The target is acylphosphatase from Methanomicrobiales.

Target sequence: MKTVEIKITGRVQGIGMRNCIRHLAGKLNIRGEVMNLPDGAVRIVATLDPILLDKFISTIYGCPRALIKDIETAEIQTRSFREFSILKTDD

Starting nanobody, numbered sequentially along the chain, as is the target: QVQLQESGGGLVQPGGSLRLSCAASGFTSNILEMRWYRQAPGEEREFVAFILSITGFTNYADSVKGRFTISRDNGKNTLYLQMNSLKPEDTAVYFCVAKTRNFNKSWGQGTQVTVSS

Modelled complex:
Amino acid sequence: MKTVEIKITGRVQGIGMRNCIRHLAGKLNIRGEVMNLPDGAVRIVATLDPILLDKFISTIYGCPRALIKDIETAEIQTRSFREFSILKTDD
Amino acid sequence: QVQLQESGGGLVQPGGSLRLSCAASGFTSNILEMRWYRQAPGEEREFVAFILSITGFTNYADSVKGRFTISRDNGKNTLYLQMNSLKPEDTAVYFCVAKTRNFNKSWGQGTQVTVSS
């Protein structure tokens, strides 16, 4: 298991993107969190087996109304999560 | 570690085609994704396309959709970028990048593509 940061750029805020991502994470038993960023991107922090990342990314592209420019990933310091949560502090 | 070698760049007229290759060597079984980036002089590096290793899922920058095709030869550990309908704005150095399961990135040296009449 690794903790990864996933940054989604494009027209991805204000369209139900975070709810879509939570649903997809639930289907894959992925734990973590998703939030909108001030620059217009969506940020996910997820703890997962890196093999699942391929599938998670590919299904995120199917979220309705999203116009995704790119999805970038990086490993970050390991974190534990009990669930997949939406962080709603800035939208 | 993974090592990458690009080839196939050159000079081409507008409307022409090129096929870039990126040969991967070393611990290639650990590759999660491969990408093409490009950089024109004085500009920031721009995403062009990626391919995911397990699902084969592909994505493209809007500026190249319908004209460029990313693909991978599983048996030869080679990444390709087929570039059709080339435009002067496609002029750049094109870089191949691989990301492994450890989230380490390896970059090729780049190959120059010049589209000019």
């Amino acid at each position: 298991m690794k903790t990864v940061e996933i940054k989604i750029t494009g027209r991805v805020q204000g369209i139900g993107m975070r709810n879509c991502i939570r649903h997809l994470a639930g289907k894959l038993n992925i734990r973590g969190e998703v939030m909108n960023l001030p620059d217009g991107a969506v940020r996910i922090v997820a703890t997962l087996d890196p093999i699942l990342l391929d599938k998670f990314i590919s299904t995120i592209y199917g979220c309705p109304r999203a116009l995704i420019k790119d999805i970038e990933t990086a490993e970050i310091q390991t974190r534990s999560f009990r669930e997949f949560s939406i962080l709603k502090t800035d939208d | 570690q993974v090592q990458l070698q690009e080839s196939g760049g050159g000079l081409v007229q507008p409307g022409g085609s090129l096929r870039l290759s990126c040969a991967a060597s070393g611990f290639t079984s650990n590759i999660l994704e491969m990408r093409w980036y490009r950089q024109a002089p004085g500009e920031e590096r721009e995403f062009v396309a990626f391919i995911l290793s397990i699902t084969g899922f592909t994505n493209y920058a809007d500026s190249v959709k319908g004209r460029f095709t990313i693909s991978r030869d599983n048996g030869k550990n080679t990444l390709y970028l087929q570039m059709n309908s080339l435009k002067p704005e496609d002029t750049a150095v094109y870089f191949c990048v691989a990301k492994t399961r450890n989230f380490n990135k390896s970059w090729g040296q780049g190959t120059q593509v010049t589209v000019s009449s």

All structures and binding outcomes here are computed predictions, with no affinity measurement behind them.

Q: What happens when the starting nanobody takes Leu32Val in CDR1, Phe50His in CDR2 and Lys99Ser in CDR3?

A: The variant is expected to be a much weaker binder, and it cannot be placed reliably on the target. Originally, Leu32 grazes target Pro50 and Asp54, Phe50 rests against target Tyr61, and Lys99 hydrogen-bonds to target Thr73, including its backbone. Serine may be too short to make those bonds, but any of the three mutations could be responsible. The starting design remains the incumbent, the best so far.

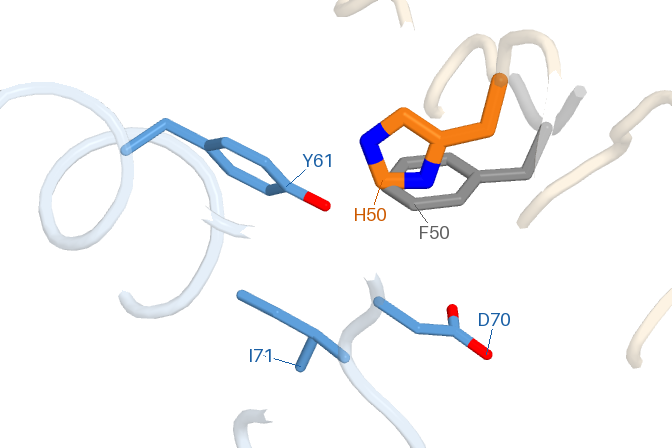
Phe50His beside target Tyr61, Asp70 and Ile71, with the old side chain gray, the new one orange and target residues blue. Here and below, any dashes link polar atoms that lie close in one sampled model; some don't hold up in repeat predictions, and the text doesn't count them.

Q: How does Ser53Leu in CDR2 fare?

A: Predicted binding is reduced, so the incumbent stays. Where serine only brushes target Asp54, the new leucine hydrogen-bonds to it through its backbone. That bond does not use the larger side chain, and the contacts do not explain the decline.

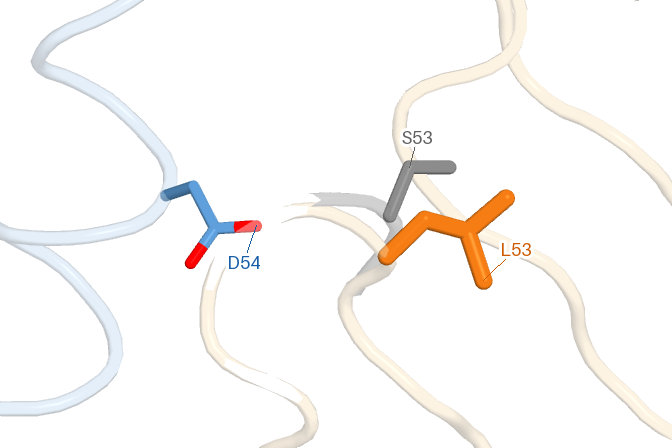
Ser53Leu with target Asp54.

Q: What do Leu52Arg, Ser53Arg and Phe57Leu do together in CDR2?

A: They are expected to hurt badly, leaving no dependable model of the complex, and are dropped. In the incumbent, Leu52 lies against Asp54 and Ile57 of the target's helix, Ser53 skims that Asp54, and Phe57 covers target Ser58 and Tyr61. Arginine might seem a good partner for aspartate, but burying a charge beside isoleucine could be costly, as could losing the aromatic ring.

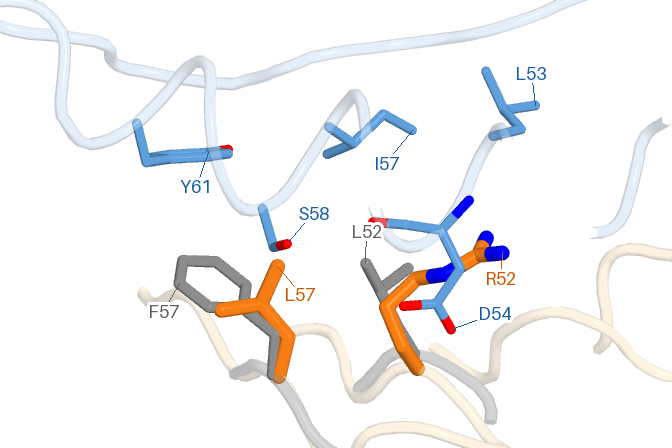
Leu52Arg and Phe57Leu, laid onto the earlier design's pose, with target Leu53, Asp54, Ile57, Ser58 and Tyr61.

Q: What about Leu52Phe and Ile54Phe in CDR2, with Asn102Ser in CDR3?

A: Predicted binding falls sharply, with no trustworthy placement, and the incumbent stands. Its Leu52 and Ile54 both sit against target Asp54, with Ile54 also touching target Ile51 and bonding to Asp54 through its backbone. Asn102 only grazes target Lys2 and Glu75. Two rings may crowd the helix, though the mutations' effects cannot be separated.

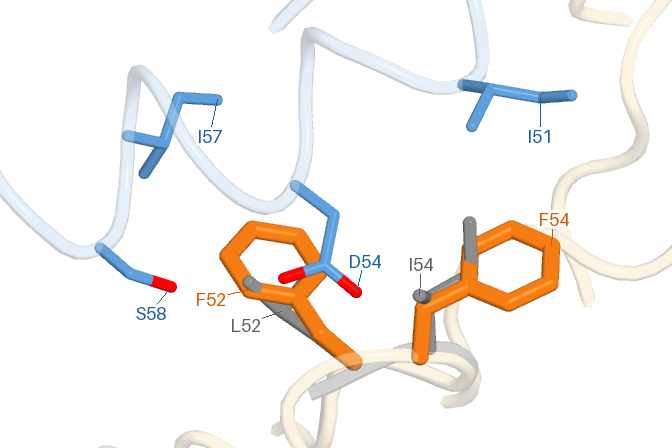
Leu52Phe and Ile54Phe with target Ile51, Asp54, Ile57 and Ser58.

Q: Does Phe50Val in CDR2 make a difference?

A: Predicted binding is essentially unchanged, and the mutation is not kept. Valine scarcely reaches target Tyr61, against which phenylalanine rests. Binder Asn59 loses its hydrogen bond to that tyrosine, while binder Leu52 gains contact with target Ser58. The ring at position 50 appears dispensable.

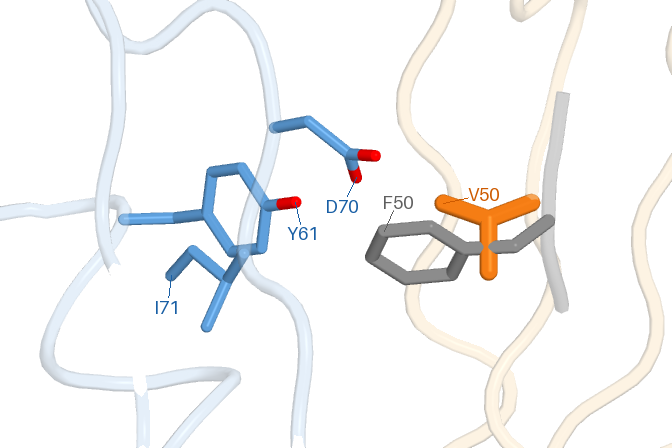
Phe50Val with target Tyr61, Asp70 and Ile71.

Q: What comes of Arg101Tyr in CDR3?

A: The variant is expected to bind about as well as the incumbent, which stays. Arginine leans on target Ile51, and tyrosine covers both Ile51 and Pro50. A flat ring is a reasonable partner for these nonpolar residues, but the wider contact brings no clear gain here.

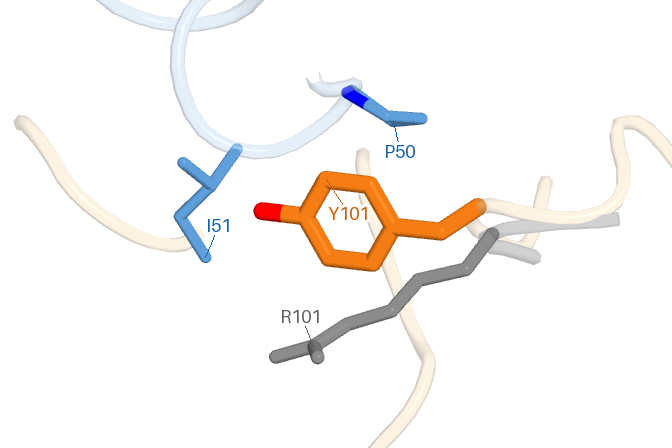
Arg101Tyr with target Pro50 and Ile51.

Q: How does the design respond to Ser29Phe in CDR1?

A: Predicted binding stays about level, so the starting design is retained. Neither serine nor phenylalanine makes lasting contact with the target. Elsewhere, binder Asn59 gains a hydrogen bond to the backbone of target Lys69, without evident benefit.

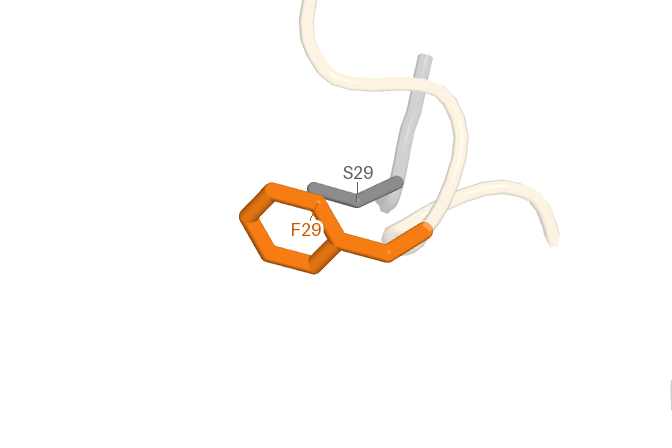
Ser29Phe, with no target residue close enough to be drawn.

Q: What is the effect of Phe57Ser in CDR2?

A: This is expected to be a far weaker binder, with no credible docked position, and it is set aside. Phenylalanine spreads across target Ser58 and Tyr61, a surface that a small polar serine could hardly cover. Because this is the only mutation, it points to the fit of that ring as an important part of the interface.

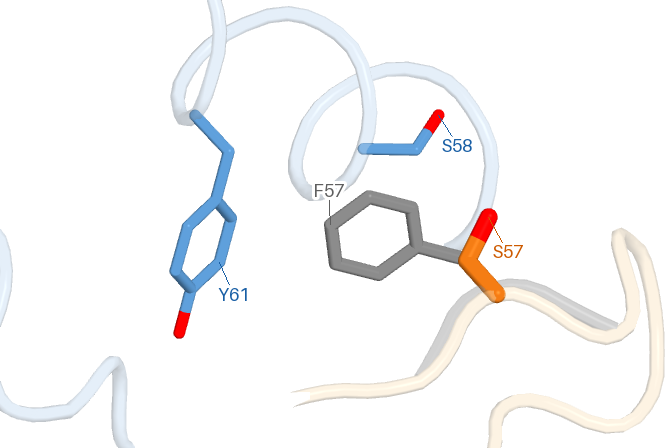
Ser is shown replacing Phe57 (Phe57Ser) on the earlier design's pose, with target Ser58 and Tyr61.

Q: What happens when Ser53Leu and Ile54Leu in CDR2 are combined with Arg101Tyr in CDR3?

A: Predicted binding is improved, and this variant becomes the incumbent. Binder Leu53 adds a backbone hydrogen bond to target Asp54. Binder Leu54 keeps its backbone bond and contact with that aspartate but lets go of target Ile51, while Tyr101 covers target Pro50 and Ile51. Binder Leu32 also settles against target Leu53 and Asp54.

On their own, Ser53Leu is expected to hurt and Arg101Tyr to be neutral. Ile54Leu is never tested alone, so the gain could come from it or from the way the three fit together.

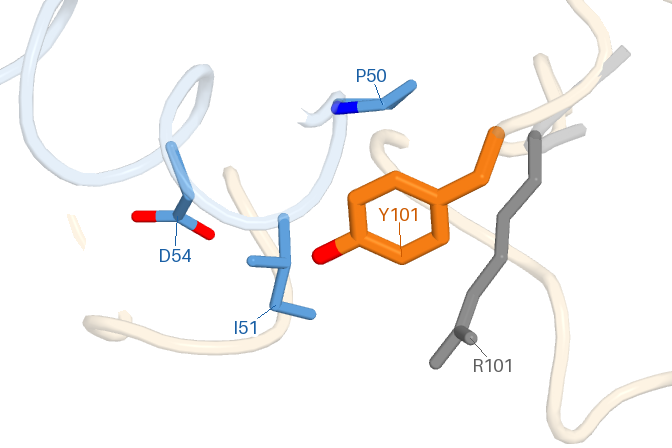
Arg101Tyr with target Pro50, Ile51 and Asp54.

Q: How does Phe50Val fare in this new incumbent?

A: It is expected to help, and it is carried forward. As before, valine keeps only a slight touch on target Tyr61 where phenylalanine lies against it. The contacts do not explain why this mutation, neutral in the starting design, is now favorable. Its effect seems to depend on the rest of the binder.

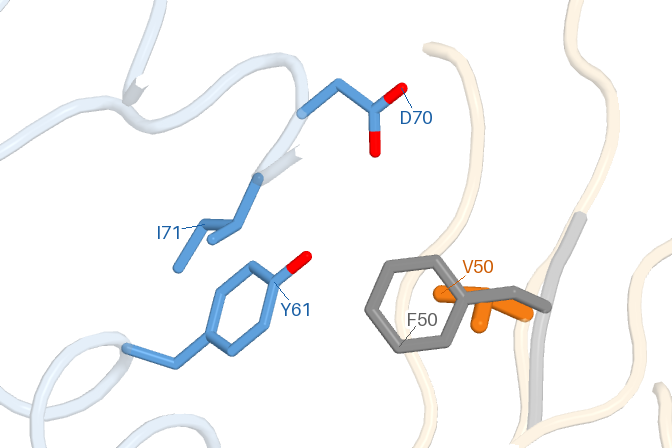
Phe50Val with target Tyr61, Asp70 and Ile71.

Q: What does Glu33Met in CDR1 do?

A: Predicted binding is greatly reduced, and the incumbent holds. Glutamate has no persistent target contact, and methionine just reaches target Ile57. Binder Tyr37 gains a hydrogen bond to target Asp70, binder Phe47 meets target Lys69, and binder Lys105 forms a salt bridge with target Glu72, while binder Asn102 loses its hydrogen bond to target Lys2.

These scattered changes suggest that the binder shifts, perhaps because Glu33 helps organize its binding face. Added contacts need not mean a better design.

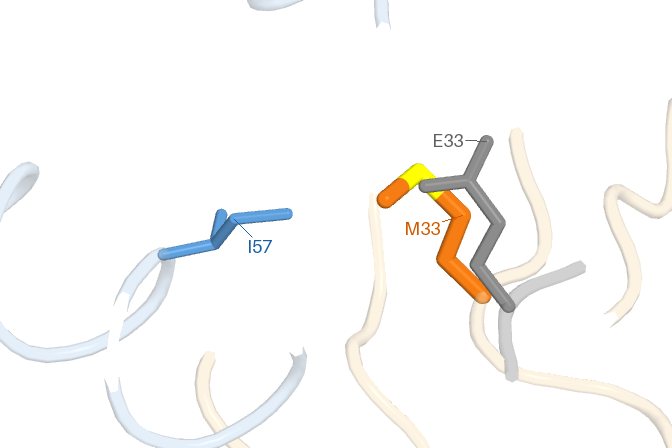
Glu33Met with target Ile57.

Q: Where does Asn59Val in CDR2 lead?

A: It leads to a much weaker predicted binder whose position on the target is uncertain, so it is discarded. The incumbent's Asn59 lies against target Tyr61 and hydrogen-bonds to the backbone of target Lys69. Valine's side chain cannot form hydrogen bonds, so it probably removes a link between CDR2 and the target's strand.

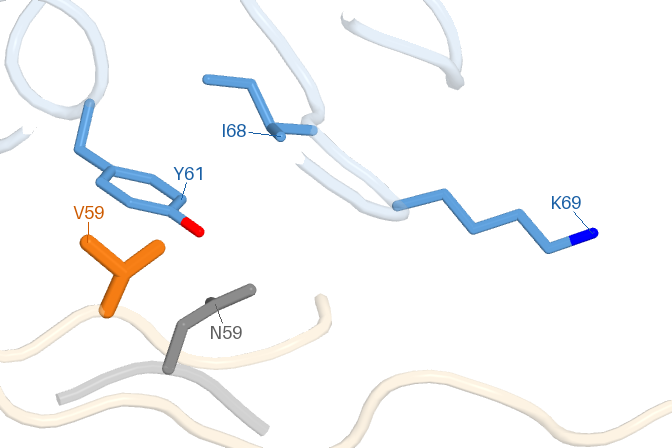
Asn59Val with target Tyr61, Ile68 and Lys69.

Q: What does Ser29Phe do in the current incumbent?

A: The variant is expected to be a stronger binder and takes over as the incumbent. Position 29 still makes no sustained contact with the target as either residue, so the interface offers no direct explanation. An effect on the shape of CDR1 is possible, but it would have to depend on the other mutations, since the starting design shows no such gain.

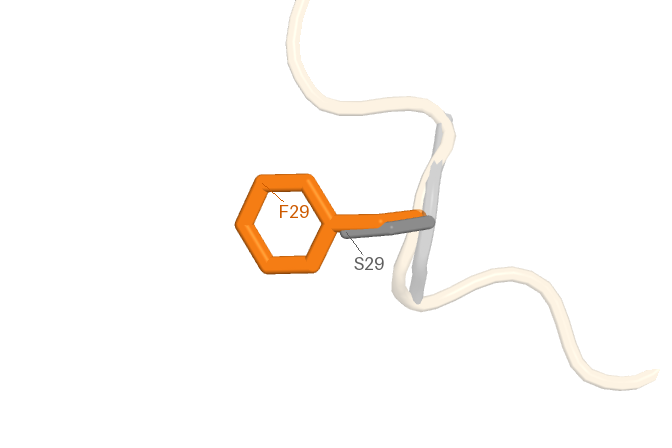
Ser29Phe, with no target residue near enough to appear.

Q: How does Phe57Trp in CDR2 turn out?

A: It is expected to hurt severely, yields no convincing complex, and is not adopted. Tryptophan keeps the aromatic character that phenylalanine presents to target Ser58 and Tyr61, but is bulkier. With serine also faring poorly, this spot seems to need a particular size and shape.

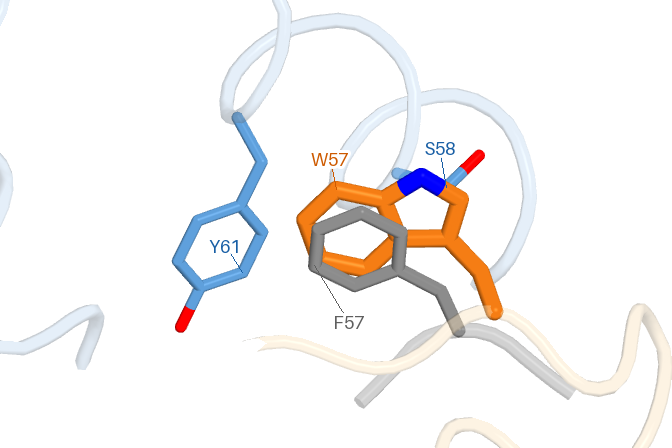
Phe57Trp with target Ser58 and Tyr61.

Q: What follows from Leu52Lys in CDR2?

A: Predicted binding drops steeply and no reliable arrangement emerges, so leucine stays. It nestles against target Asp54, Ile57 and Ser58. Lysine could in principle pair with the aspartate, but would probably bury its charge and lose leucine's branched fit. The variants with arginine or phenylalanine here agree with a need for a compact nonpolar residue, though both carry other mutations.

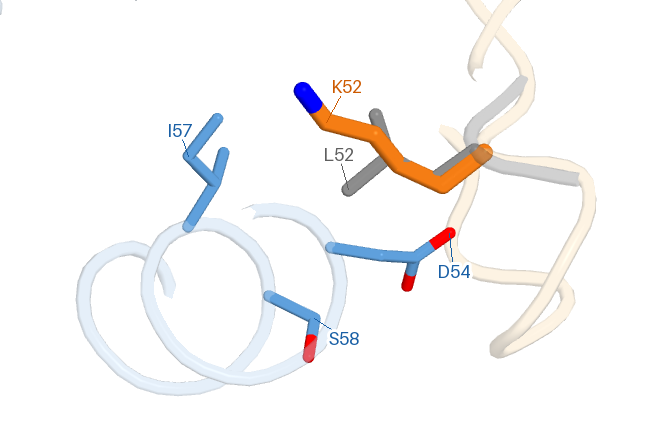
Leu52Lys, laid onto the earlier design's pose, with target Asp54, Ile57 and Ser58.

Q: What results from Leu54Val in CDR2, with Lys99Leu and Asn102Ser in CDR3?

A: Much weaker binding is predicted, without a well-defined complex, and the incumbent is kept. Its Leu54 touches target Asp54 and bonds to it through the backbone, Lys99 hydrogen-bonds to target Thr73, and Asn102 hydrogen-bonds to target Lys2. Leucine cannot replace lysine's polar tip, and valine and serine shorten the other two side chains. Which loss matters most is unresolved.

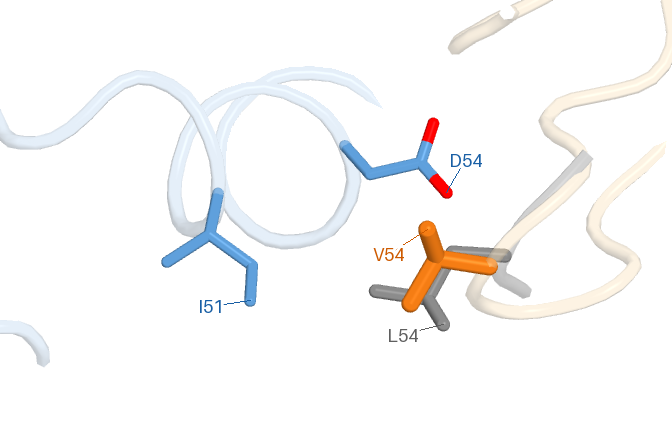
Leu54Val with target Ile51 and Asp54.

Q: What about Arg35Lys in CDR1, with Asn102Gln and Phe103Ile in CDR3?

A: Predicted binding is greatly reduced, and none of these is kept. Lys35 preserves arginine's salt bridge with target Asp70 and hydrogen bond to the backbone of target Ile71. Gln102 loses the hydrogen bond to target Lys2, merely grazing it and Glu75. Ile103 still meets target Val4, Ala74 and Glu75, but loses phenylalanine's reach to target Leu53 and Thr73.

Binder Tyr37 and Phe47 gain contacts with target Asp70, while binder Leu32 leaves target Leu53 and Asp54, and binder Thr55 leaves target Lys55. The binder may be tilting away from the helix, though no single mutation can be blamed.

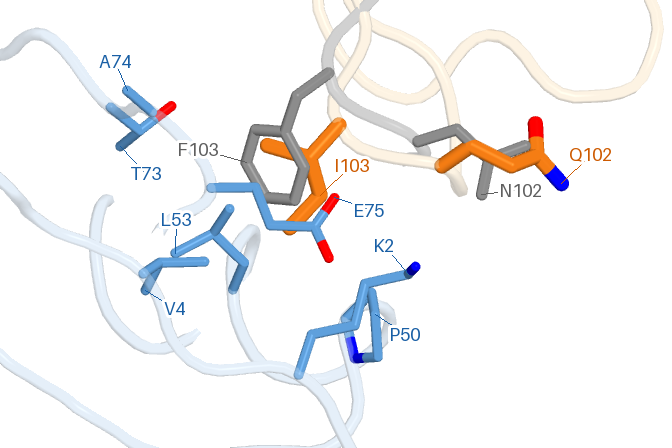
Phe103Ile and Asn102Gln with target Lys2, Val4, Pro50, Leu53, Thr73, Ala74 and Glu75.

The best design overall carries Ser29Phe, Phe50Val, Ser53Leu, Ile54Leu and Arg101Tyr. It has a confidently modelled interface and is expected to be a much stronger binder than the start.

Final sequence: QVQLQESGGGLVQPGGSLRLSCAASGFTFNILEMRWYRQAPGEEREFVAVILLLTGFTNYADSVKGRFTISRDNGKNTLYLQMNSLKPEDTAVYFCVAKTYNFNKSWGQGTQVTVSS

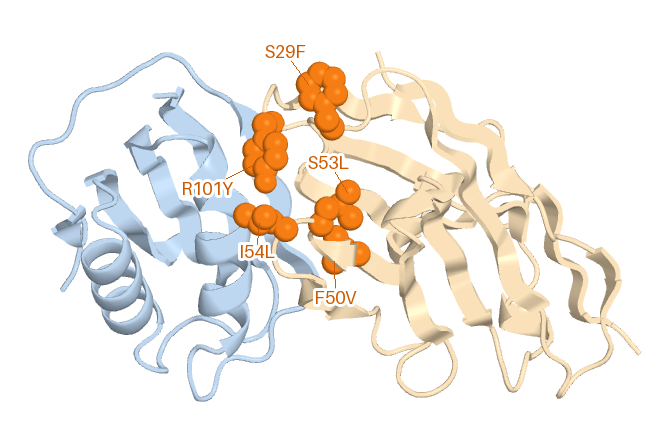
The whole final complex, with the target pale blue, the binder pale orange and the side chains that differ from the start as orange spheres.

The predictions favor a binder that spans the target's helix and the neighboring strands. On the helix, target Asp54 is the hub, taking hydrogen bonds from the backbone of binder residues 53 to 55 and from the Thr55 side chain. Around it, the favored binder side chains are mostly nonpolar: Leu32 against target Leu53, a compact Leu52 against target Ile57 and Ser58, and Phe57 against target Ser58 and Tyr61. Binder Tyr101 covers target Pro50 and Ile51, and a small valine suffices at position 50.

Along the strands, the favored design uses polar side chains. Binder Arg35 pairs with target Asp70, Asn59 bonds to the backbone of target Lys69, Lys99 to target Thr73, and Asn102 to target Lys2. Binder Phe103 bridges helix and strands, reaching target Val4, Leu53 and Ala74. The case for Arg35, Lys99, Asn102 and Phe103 is less certain, since they change only alongside other mutations.

The predictions argue against a positive charge at binder position 52, a much smaller or larger residue at 57, valine at 59 and methionine at 33. They also favor retesting mutations as the design changes, since those that are neutral or harmful in one background can belong to a stronger predicted binder in another.